User: The site on this DUF4440 domain-containing protein from Bradyrhizobium is largely helical, with acidic, basic and aromatic side chains close together. How can a nanobody suit such mixed chemistry?

Target: MTVEPLPTASAGVVEFFRDWLETFAGYVREVDYASARPLFHPDVLAFGTHNDVIPGLDQWVTTQWDNVWPKTTGFRFVLDQTSVLASSDGSMATVIAPWTSTGYHPDDSAFPRPGRATMIFSRNGDGWLCVHSHMSLNRGVPQASHANRPVKAR

Starting nanobody: EVQLLESGGGLVQPGGSLRLSCAASGRVPIIKAMAWFRQAPGKERELVSEIRNNSEIKYADSVKGRFTISRDNSKNTLYLQMNSLKPEDTAVYYCNAEVRILDDSIDYWGQGTLVTVSS

Predicted starting complex, target first:
Amino acid sequence: MTVEPLPTASAGVVEFFRDWLETFAGYVREVDYASARPLFHPDVLAFGTHNDVIPGLDQWVTTQWDNVWPKTTGFRFVLDQTSVLASSDGSMATVIAPWTSTGYHPDDSAFPRPGRATMIFSRNGDGWLCVHSHMSLNRGVPQASHANRPVKAR
Amino acid sequence: EVQLLESGGGLVQPGGSLRLSCAASGRVPIIKAMAWFRQAPGKERELVSEIRNNSEIKYADSVKGRFTISRDNSKNTLYLQMNSLKPEDTAVYYCNAEVRILDDSIDYWGQGTLVTVSS
Repeated sequence: MTVEPLPTASAGVVEFFRDWLETFAGYVREVDYASARPLFHPDVLAFGTHNDVIPGLDQWVTTQWDNVWPKTTGFRFVLDQTSVLASSDGSMATVIAPWTSTGYHPDDSAFPRPGRATMIFSRNGDGWLCVHSHMSLNRGVPQASHANRPVKAR
Repeated sequence: EVQLLESGGGLVQPGGSLRLSCAASGRVPIIKAMAWFRQAPGKERELVSEIRNNSEIKYADSVKGRFTISRDNSKNTLYLQMNSLKPEDTAVYYCNAEVRILDDSIDYWGQGTLVTVSS
């Protein structure tokens, strides 16, 4: 029995998603929801804080982005450790990426806040839309963070 | 396709300030970098400053400490704050955007805005 290799995306698709990740991380660091929204399907499915699936981008913004982006700093993906898988027909891609950020205790002292992401994309015309996002913290990282940065654009 | 429109150029005294704007329009899913270039009469076009999608910023040595690049993604607009202007800053300033389109990168250029620094 022969196991096929992982369906690693082509070099061009990998470079596209590296640029996508850099762009998205920039919007997170700026707390710029308005610029980030077009990267996602409006009906995107995300995991939330209560183990329920969060259906839709608007709900995901109010239930999770509001509680994370303004309360942390320095969000970046670890591109050297990022993998991109693609379906054989090129209609779907999965991005598997660790990330780092900085969290803050109530007394404003900083702590490392690393995690990882699995994001799923569907082709949409000439590009890609994220249709699922699952982000989790590394083990032992405090869930709460207490920075208070303004939302730059909603 | 991306269209870039510069504004904010003009005549200013040495030591003065100007703020250039570059509004980007069109369907642009991923911009890898935006930049300001300038070209003085009889000289080659040169990079003034660049801001990348990973937030890295570069400045030409001749403008460091005097010029500040920034971007407002909500307005899809690039800015260049130019302080302590000198006669040698006189040039046509061009906005540039490097855009990711699937497997390719494409540069787009504005038409330019003239900055004249003179007594």

Reply: It has to cover nonpolar surface while finding partners for the polar groups it buries. The structures here are computed, so every effect on binding is a prediction, not a measurement. Numbering is sequential along each chain, not by an antibody scheme. Each mutant is built on the best design so far, called the reference.

User: What is the expected affinity change for the binder mutant Lys32→His/Asn53→Lys/Ser55→Gln?

Reply: A large predicted decrease, so the start remains the reference. There, Lys32 in CDR1 rests against target Asp19. In CDR2, Asn53 hydrogen-bonds to the target's Thr23 and Asp19 backbone, and Ser55 to its Arg29. The mutant has no reliable pose, and no single change can be blamed.

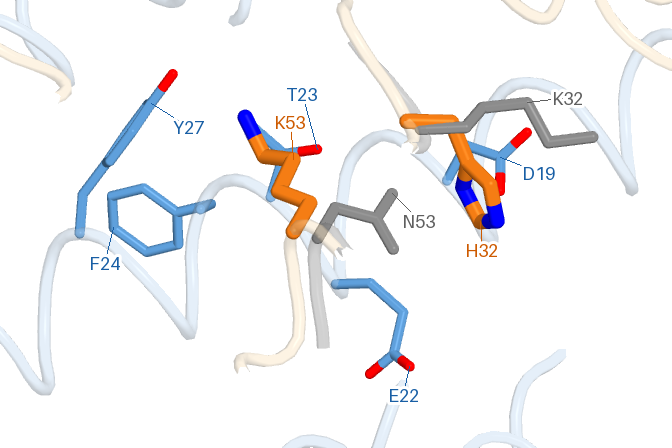
Asn53→Lys and Lys32→His are laid onto the reference pose near target Asp19, Glu22 and Thr23, with old side chains gray, new ones orange and target residues blue. Dashes in these pictures mark polar contacts in a single prediction; only those that persist from model to model count as bonds in the text.

User: Is the binder improved by Leu102→Ile?

Reply: It appears so in the predictions, and this becomes the reference. Leu102 in CDR3 lies against target Asp126, whereas isoleucine meets target Arg123 and Trp128. Branching nearer the backbone probably fits these strand residues better, outweighing a lost contact between binder Asp103 and target Gly12.

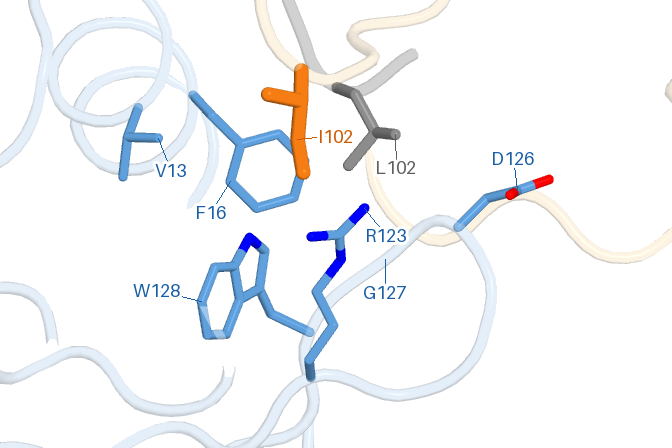
Leu102→Ile is shown with target Arg123, Asp126 and Trp128.

User: Does Ile30→Tyr/Asn53→Arg/Asn54→Phe confer improved recognition of the target?

Reply: No, predicted recognition worsens sharply, and the reference stands. Ile30 in CDR1 normally nestles among target Phe16, Asp19, Trp20 and Thr23, while Asn53 supplies hydrogen bonds and Asn54 touches target Glu22. All three replacements are larger, so crowding is plausible, but there is no dependable pose to confirm it.

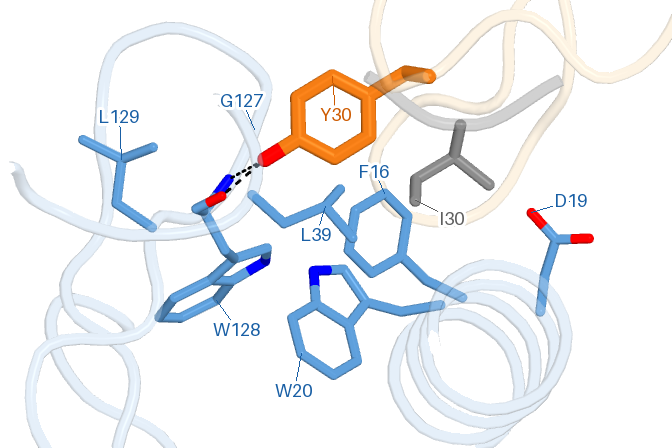
Ile30→Tyr is shown with target Phe16, Asp19 and Trp20.

User: I'm deciding whether to order Asn53→His. Does it bind better or worse than the reference?

Reply: Worse; predicted binding drops, so Asn53 stays. Histidine still hydrogen-bonds to target Asp19 and touches target Glu22, but loses the bonds to that aspartate's backbone and to target Thr23. The ring seems unable to reproduce the geometry of the small amide.

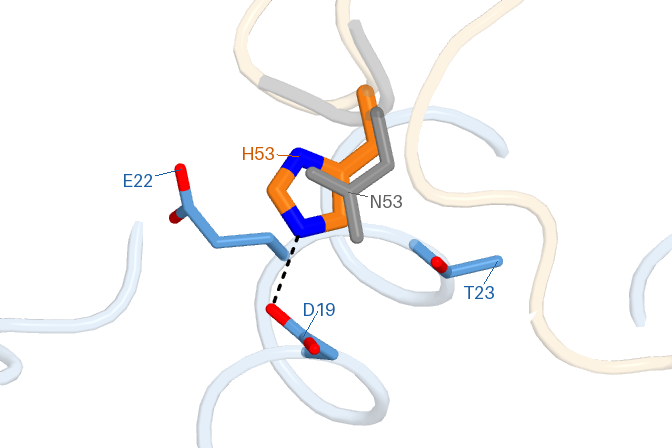
Asn53→His is shown with target Asp19, Glu22 and Thr23.

User: Does Asn54→Tyr/Ser55→Gln/Arg100→Glu improve binding?

Reply: No, it makes predicted binding far worse, and none of it is kept. Arg100 in CDR3 lies along target Glu15 and Phe16 and forms a salt bridge with target Asp19. Glutamate there may be repelled by those acids, although the mutant cannot be placed with confidence and the CDR2 changes could also contribute.

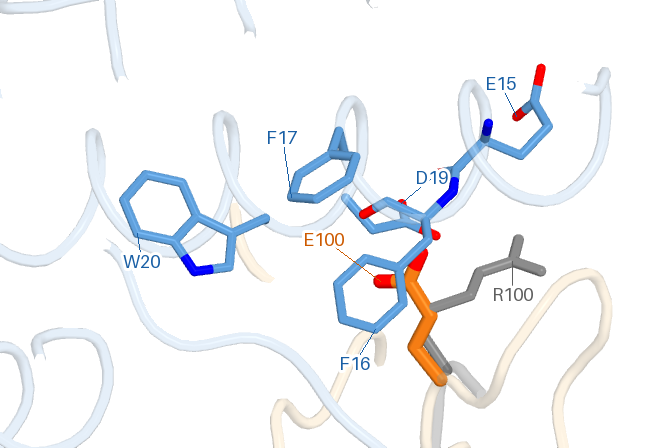
Arg100→Glu is laid onto the reference pose near target Glu15, Phe16 and Asp19.

User: How is the thermodynamic favourability of binding affected by Ser55→Glu?

Reply: It is predicted to go up, and Glu55 joins the reference. Serine only grazes target Arg29, while glutamate forms salt bridges with target Arg29 and Arg76. Binder framework residue Asp72 also pairs with target Lys152. These gains apparently outweigh the cost of bringing a negative charge near target Glu30.

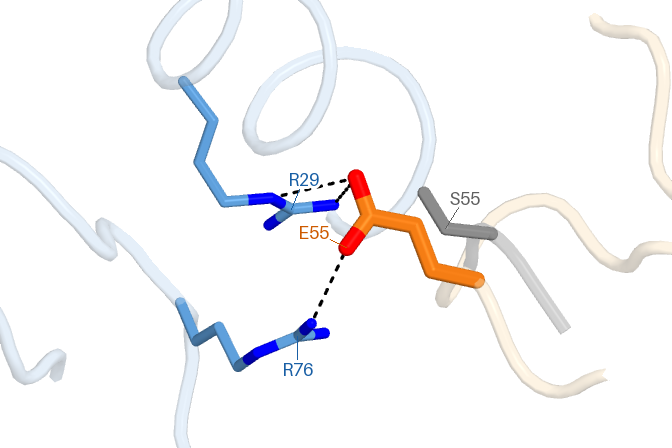
Ser55→Glu is shown with target Arg29 and Arg76.

User: What affinity change is expected from Arg100→Tyr?

Reply: A predicted decrease, so Arg100 stays. Tyrosine keeps the packing against target Phe16 and Asp19, but offers the aspartate a hydrogen bond in place of a salt bridge. The pose also shifts: binder Arg52 pairs with target Glu15, while binder Glu55 and Asp72 lose their bridges to target Arg29 and Lys152, respectively. The charge at 100 may help hold the wider interface in register.

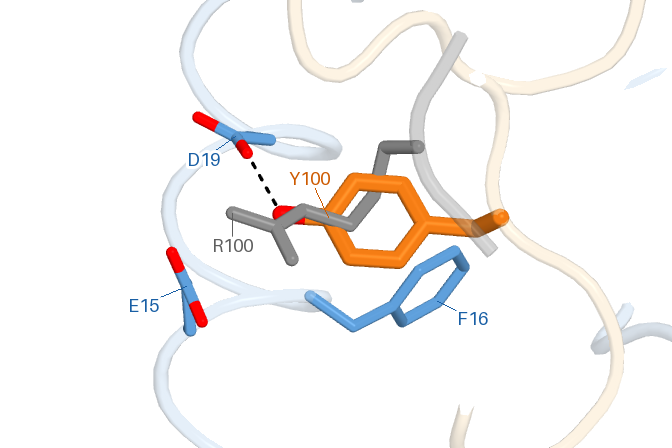
Arg100→Tyr is shown with target Glu15, Phe16 and Asp19.

User: Is the binder improved by Ile102→Leu?

Reply: It appears not; modelled binding worsens, and Ile102 is retained. Leucine touches target Arg123 and Asp126 but gives up isoleucine's contacts with target Phe16 and Trp128, and binder Asn53 loses a hydrogen bond to target Asp19. The two side chains are isomers, so the preference probably reflects shape.

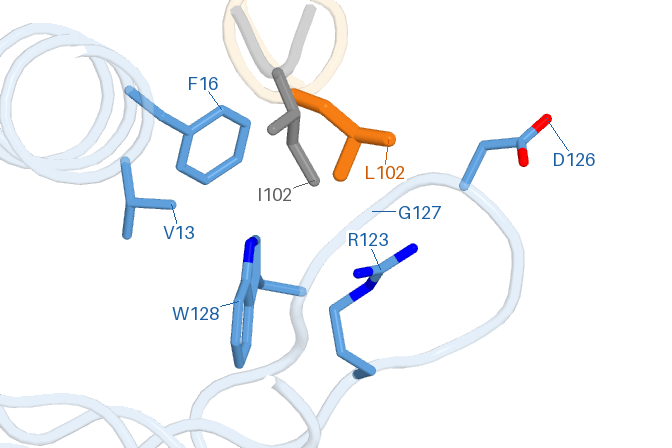
Ile102→Leu is shown with target Phe16, Arg123, Asp126 and Trp128.

User: Does Asn53→Arg alone improve recognition?

Reply: No, predicted recognition is far worse, and the reference is unchanged. Asparagine hydrogen-bonds to target Asp19 and Thr23, right against the helix. No trustworthy pose emerges for arginine, which may be too long for that spot even though acidic residues are close by.

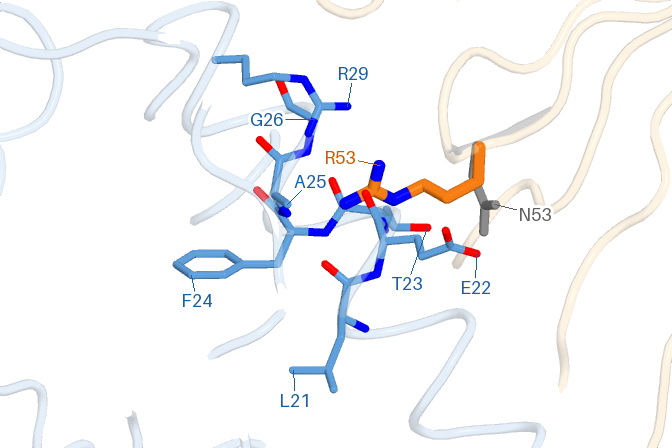
Asn53→Arg is laid onto the reference pose near target Glu22, Thr23 and Arg29.

User: Suppose I order Ile30→Ala/Lys32→Arg/Arg100→Val. Does it bind better or worse?

Reply: Far worse; predicted binding drops, and the mutant is set aside. Alanine would presumably give up much of Ile30's packing on target Phe16 and Trp20, and valine cannot form Arg100's salt bridge with target Asp19, which Lys32 also touches. The pose is uncertain, and the three effects cannot be separated here.

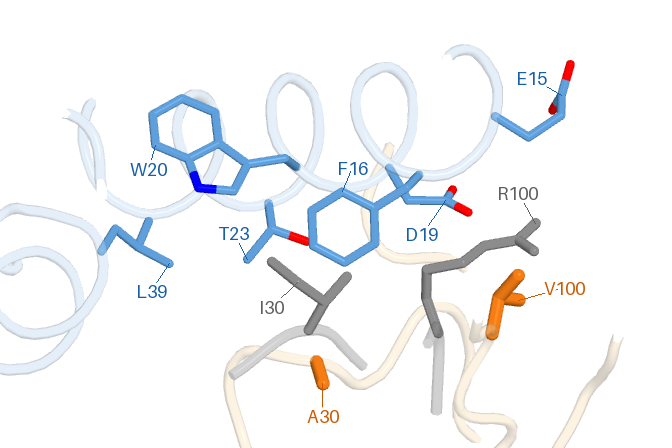
Ile30→Ala and Arg100→Val are laid onto the reference pose near target Phe16, Asp19 and Trp20.

User: Does Pro29→Ser/Ile30→Tyr/Asn53→Gly improve binding?

Reply: No, computed binding is much worse, so the reference holds. Pro29 only brushes target Thr23 and Leu39, but Ile30 and Asn53 both sit closely against the target's helix. Glycine removes the hydrogen-bonding amide and tyrosine may not fit isoleucine's space, though without a reliable pose the cause stays open.

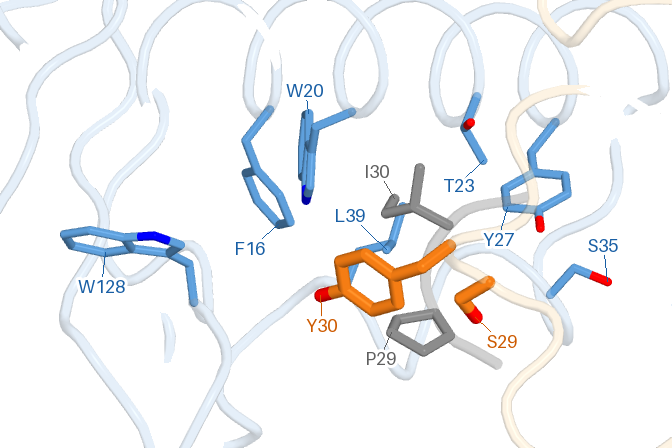
Ile30→Tyr and Pro29→Ser are laid onto the reference pose near target Trp20, Thr23 and Leu39.

User: What does Glu55→Gly/Lys58→Asn do to the favourability of binding?

Reply: It goes down in the predictions, and neither change is kept. Glycine loses the salt bridges to target Arg29 and Arg76. Binder position 58 has no consistent target contact before or after, which makes the missing carboxylate the likelier cause, although it is not isolated.

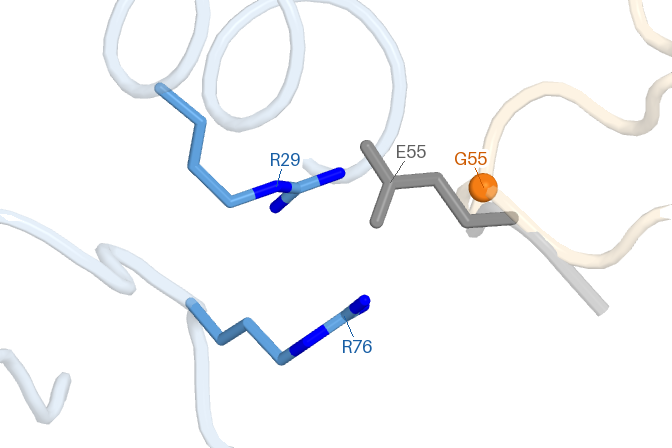
Glu55→Gly is shown with target Arg29 and Arg76.

User: What is the expected affinity change for Lys32→Arg/Ser105→Val?

Reply: A predicted increase, and both changes enter the reference. Lysine merely rests against target Asp19, while arginine adds a salt bridge, perhaps thanks to its longer reach, though binder Asn53 loses a hydrogen bond to that aspartate. Neither residue at binder position 105 steadily touches the target. The contacts point to Arg32, but a contribution from Val105 cannot be excluded.

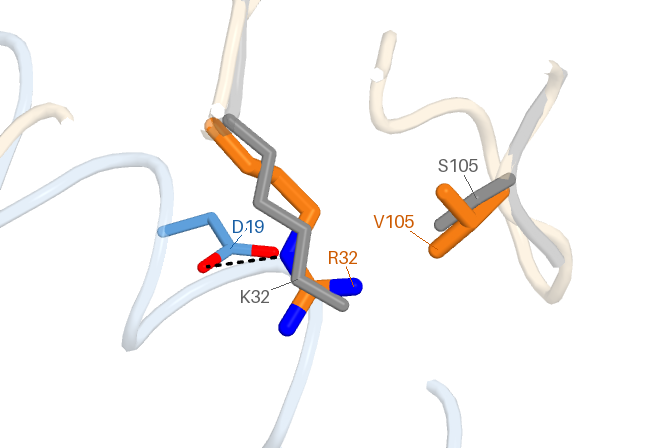
Lys32→Arg and Ser105→Val are shown with target Asp19.

User: Is the binder improved by Asn53→Ser/Arg100→Tyr/Asp103→Ser?

Reply: It appears not; predicted binding worsens, and the reference stays. Ser53 and Tyr100 hydrogen-bond to target Asp19, and Ser103 touches target Val13. However, the aspartate loses its salt bridges from binder positions 32 and 100, and position 53 no longer bonds to target Thr23. New CDR3 contacts with target Asp126 seem too little to compensate.

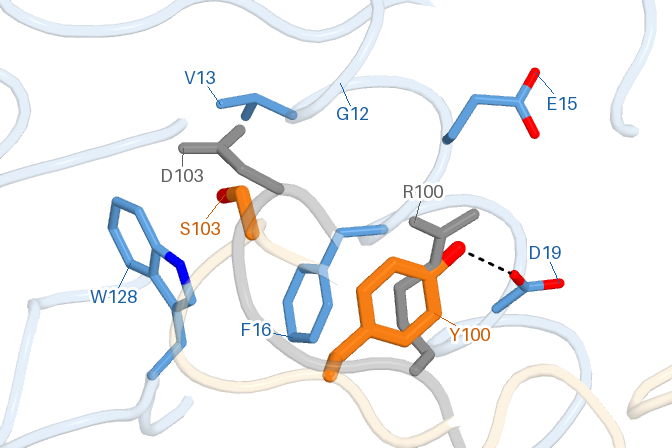
Arg100→Tyr and Asp103→Ser are shown with target Val13, Phe16 and Asp19.

User: Does Arg100→Thr confer improved recognition?

Reply: No, modelled recognition worsens, so Arg100 remains. Threonine still touches target Phe16 and Asp19, but loses contact with target Glu15 and trades the salt bridge for a hydrogen bond. Both a large and a small neutral residue fall short here, which suggests that the positive charge matters.

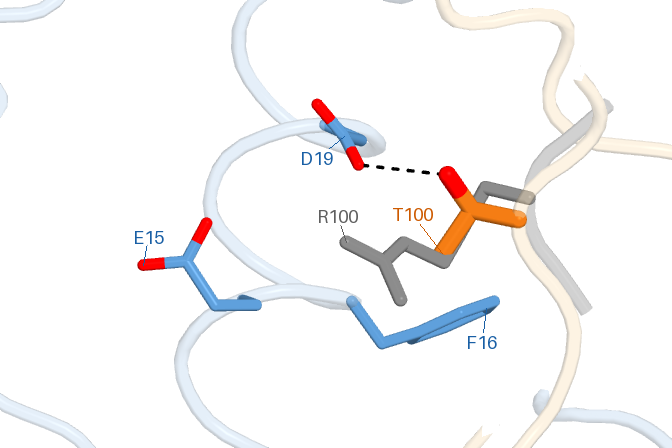
Arg100→Thr is shown with target Glu15, Phe16 and Asp19.

User: I'm considering ordering Val28→Ile/Pro29→Leu/Ile101→Arg. Does it bind better or worse than the reference?

Reply: Better; predicted binding improves, and all three are carried forward. Pro29 has no steady contact in the reference, while leucine lightly brushes target Thr23, Tyr27, Pro38 and Leu39. Binder position 28 still lacks a consistent contact, and 101 only skims target Phe16 either way. Binder Arg100 gains a salt bridge with target Glu15, which may help, but the contacts do not reveal which change is responsible.

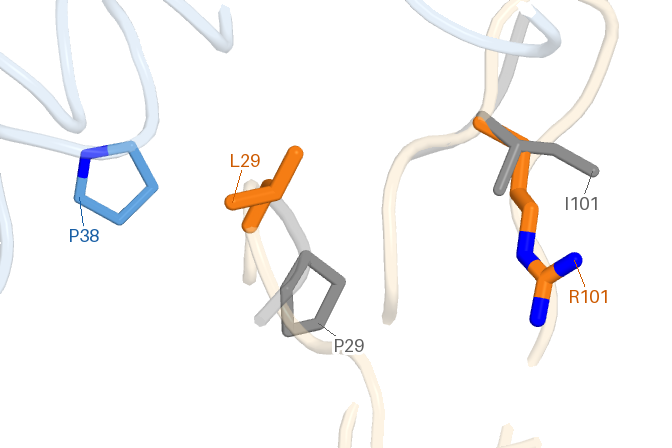
Pro29→Leu and Ile101→Arg are shown with target Pro38.

User: Which design is best overall?

Reply: That latest reference, which carries Val28→Ile/Pro29→Leu/Lys32→Arg/Ser55→Glu/Ile101→Arg/Leu102→Ile/Ser105→Val. It is predicted to bind far better than the start, with a confidently modelled interface.

Final nanobody: EVQLLESGGGLVQPGGSLRLSCAASGRILIIRAMAWFRQAPGKERELVSEIRNNEEIKYADSVKGRFTISRDNSKNTLYLQMNSLKPEDTAVYYCNAEVRRIDDVIDYWGQGTLVTVSS

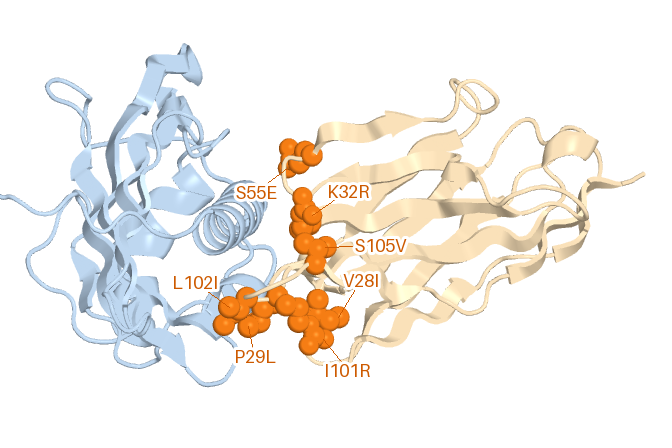
The final complex is shown with the target pale blue, the binder pale orange and side chains that differ from the start as orange spheres.

User: What does this target want from a binder?

Reply: The predictions favor charges matched to each patch: binder Arg32 and Arg100 at target Asp19, with Arg100 also reaching target Glu15, and binder Glu55 against target Arg29 and Arg76. They also favor close fit, with the small amide of binder Asn53 bonding to target Thr23, and isoleucine rather than leucine at 102 beside target Arg123 and Trp128. Binder Ile30, against target Trp20, looks worth keeping, although it is only ever replaced alongside other changes. The framework contributes too, with binder Asp72 meeting target Lys152 and binder Asn73 meeting target Tyr27 and Glu30.

The predictions argue against bulkier side chains at binder position 53, removing the positive charge at 100 or the negative charge at 55, and, less certainly, enlarging or shrinking residue 30.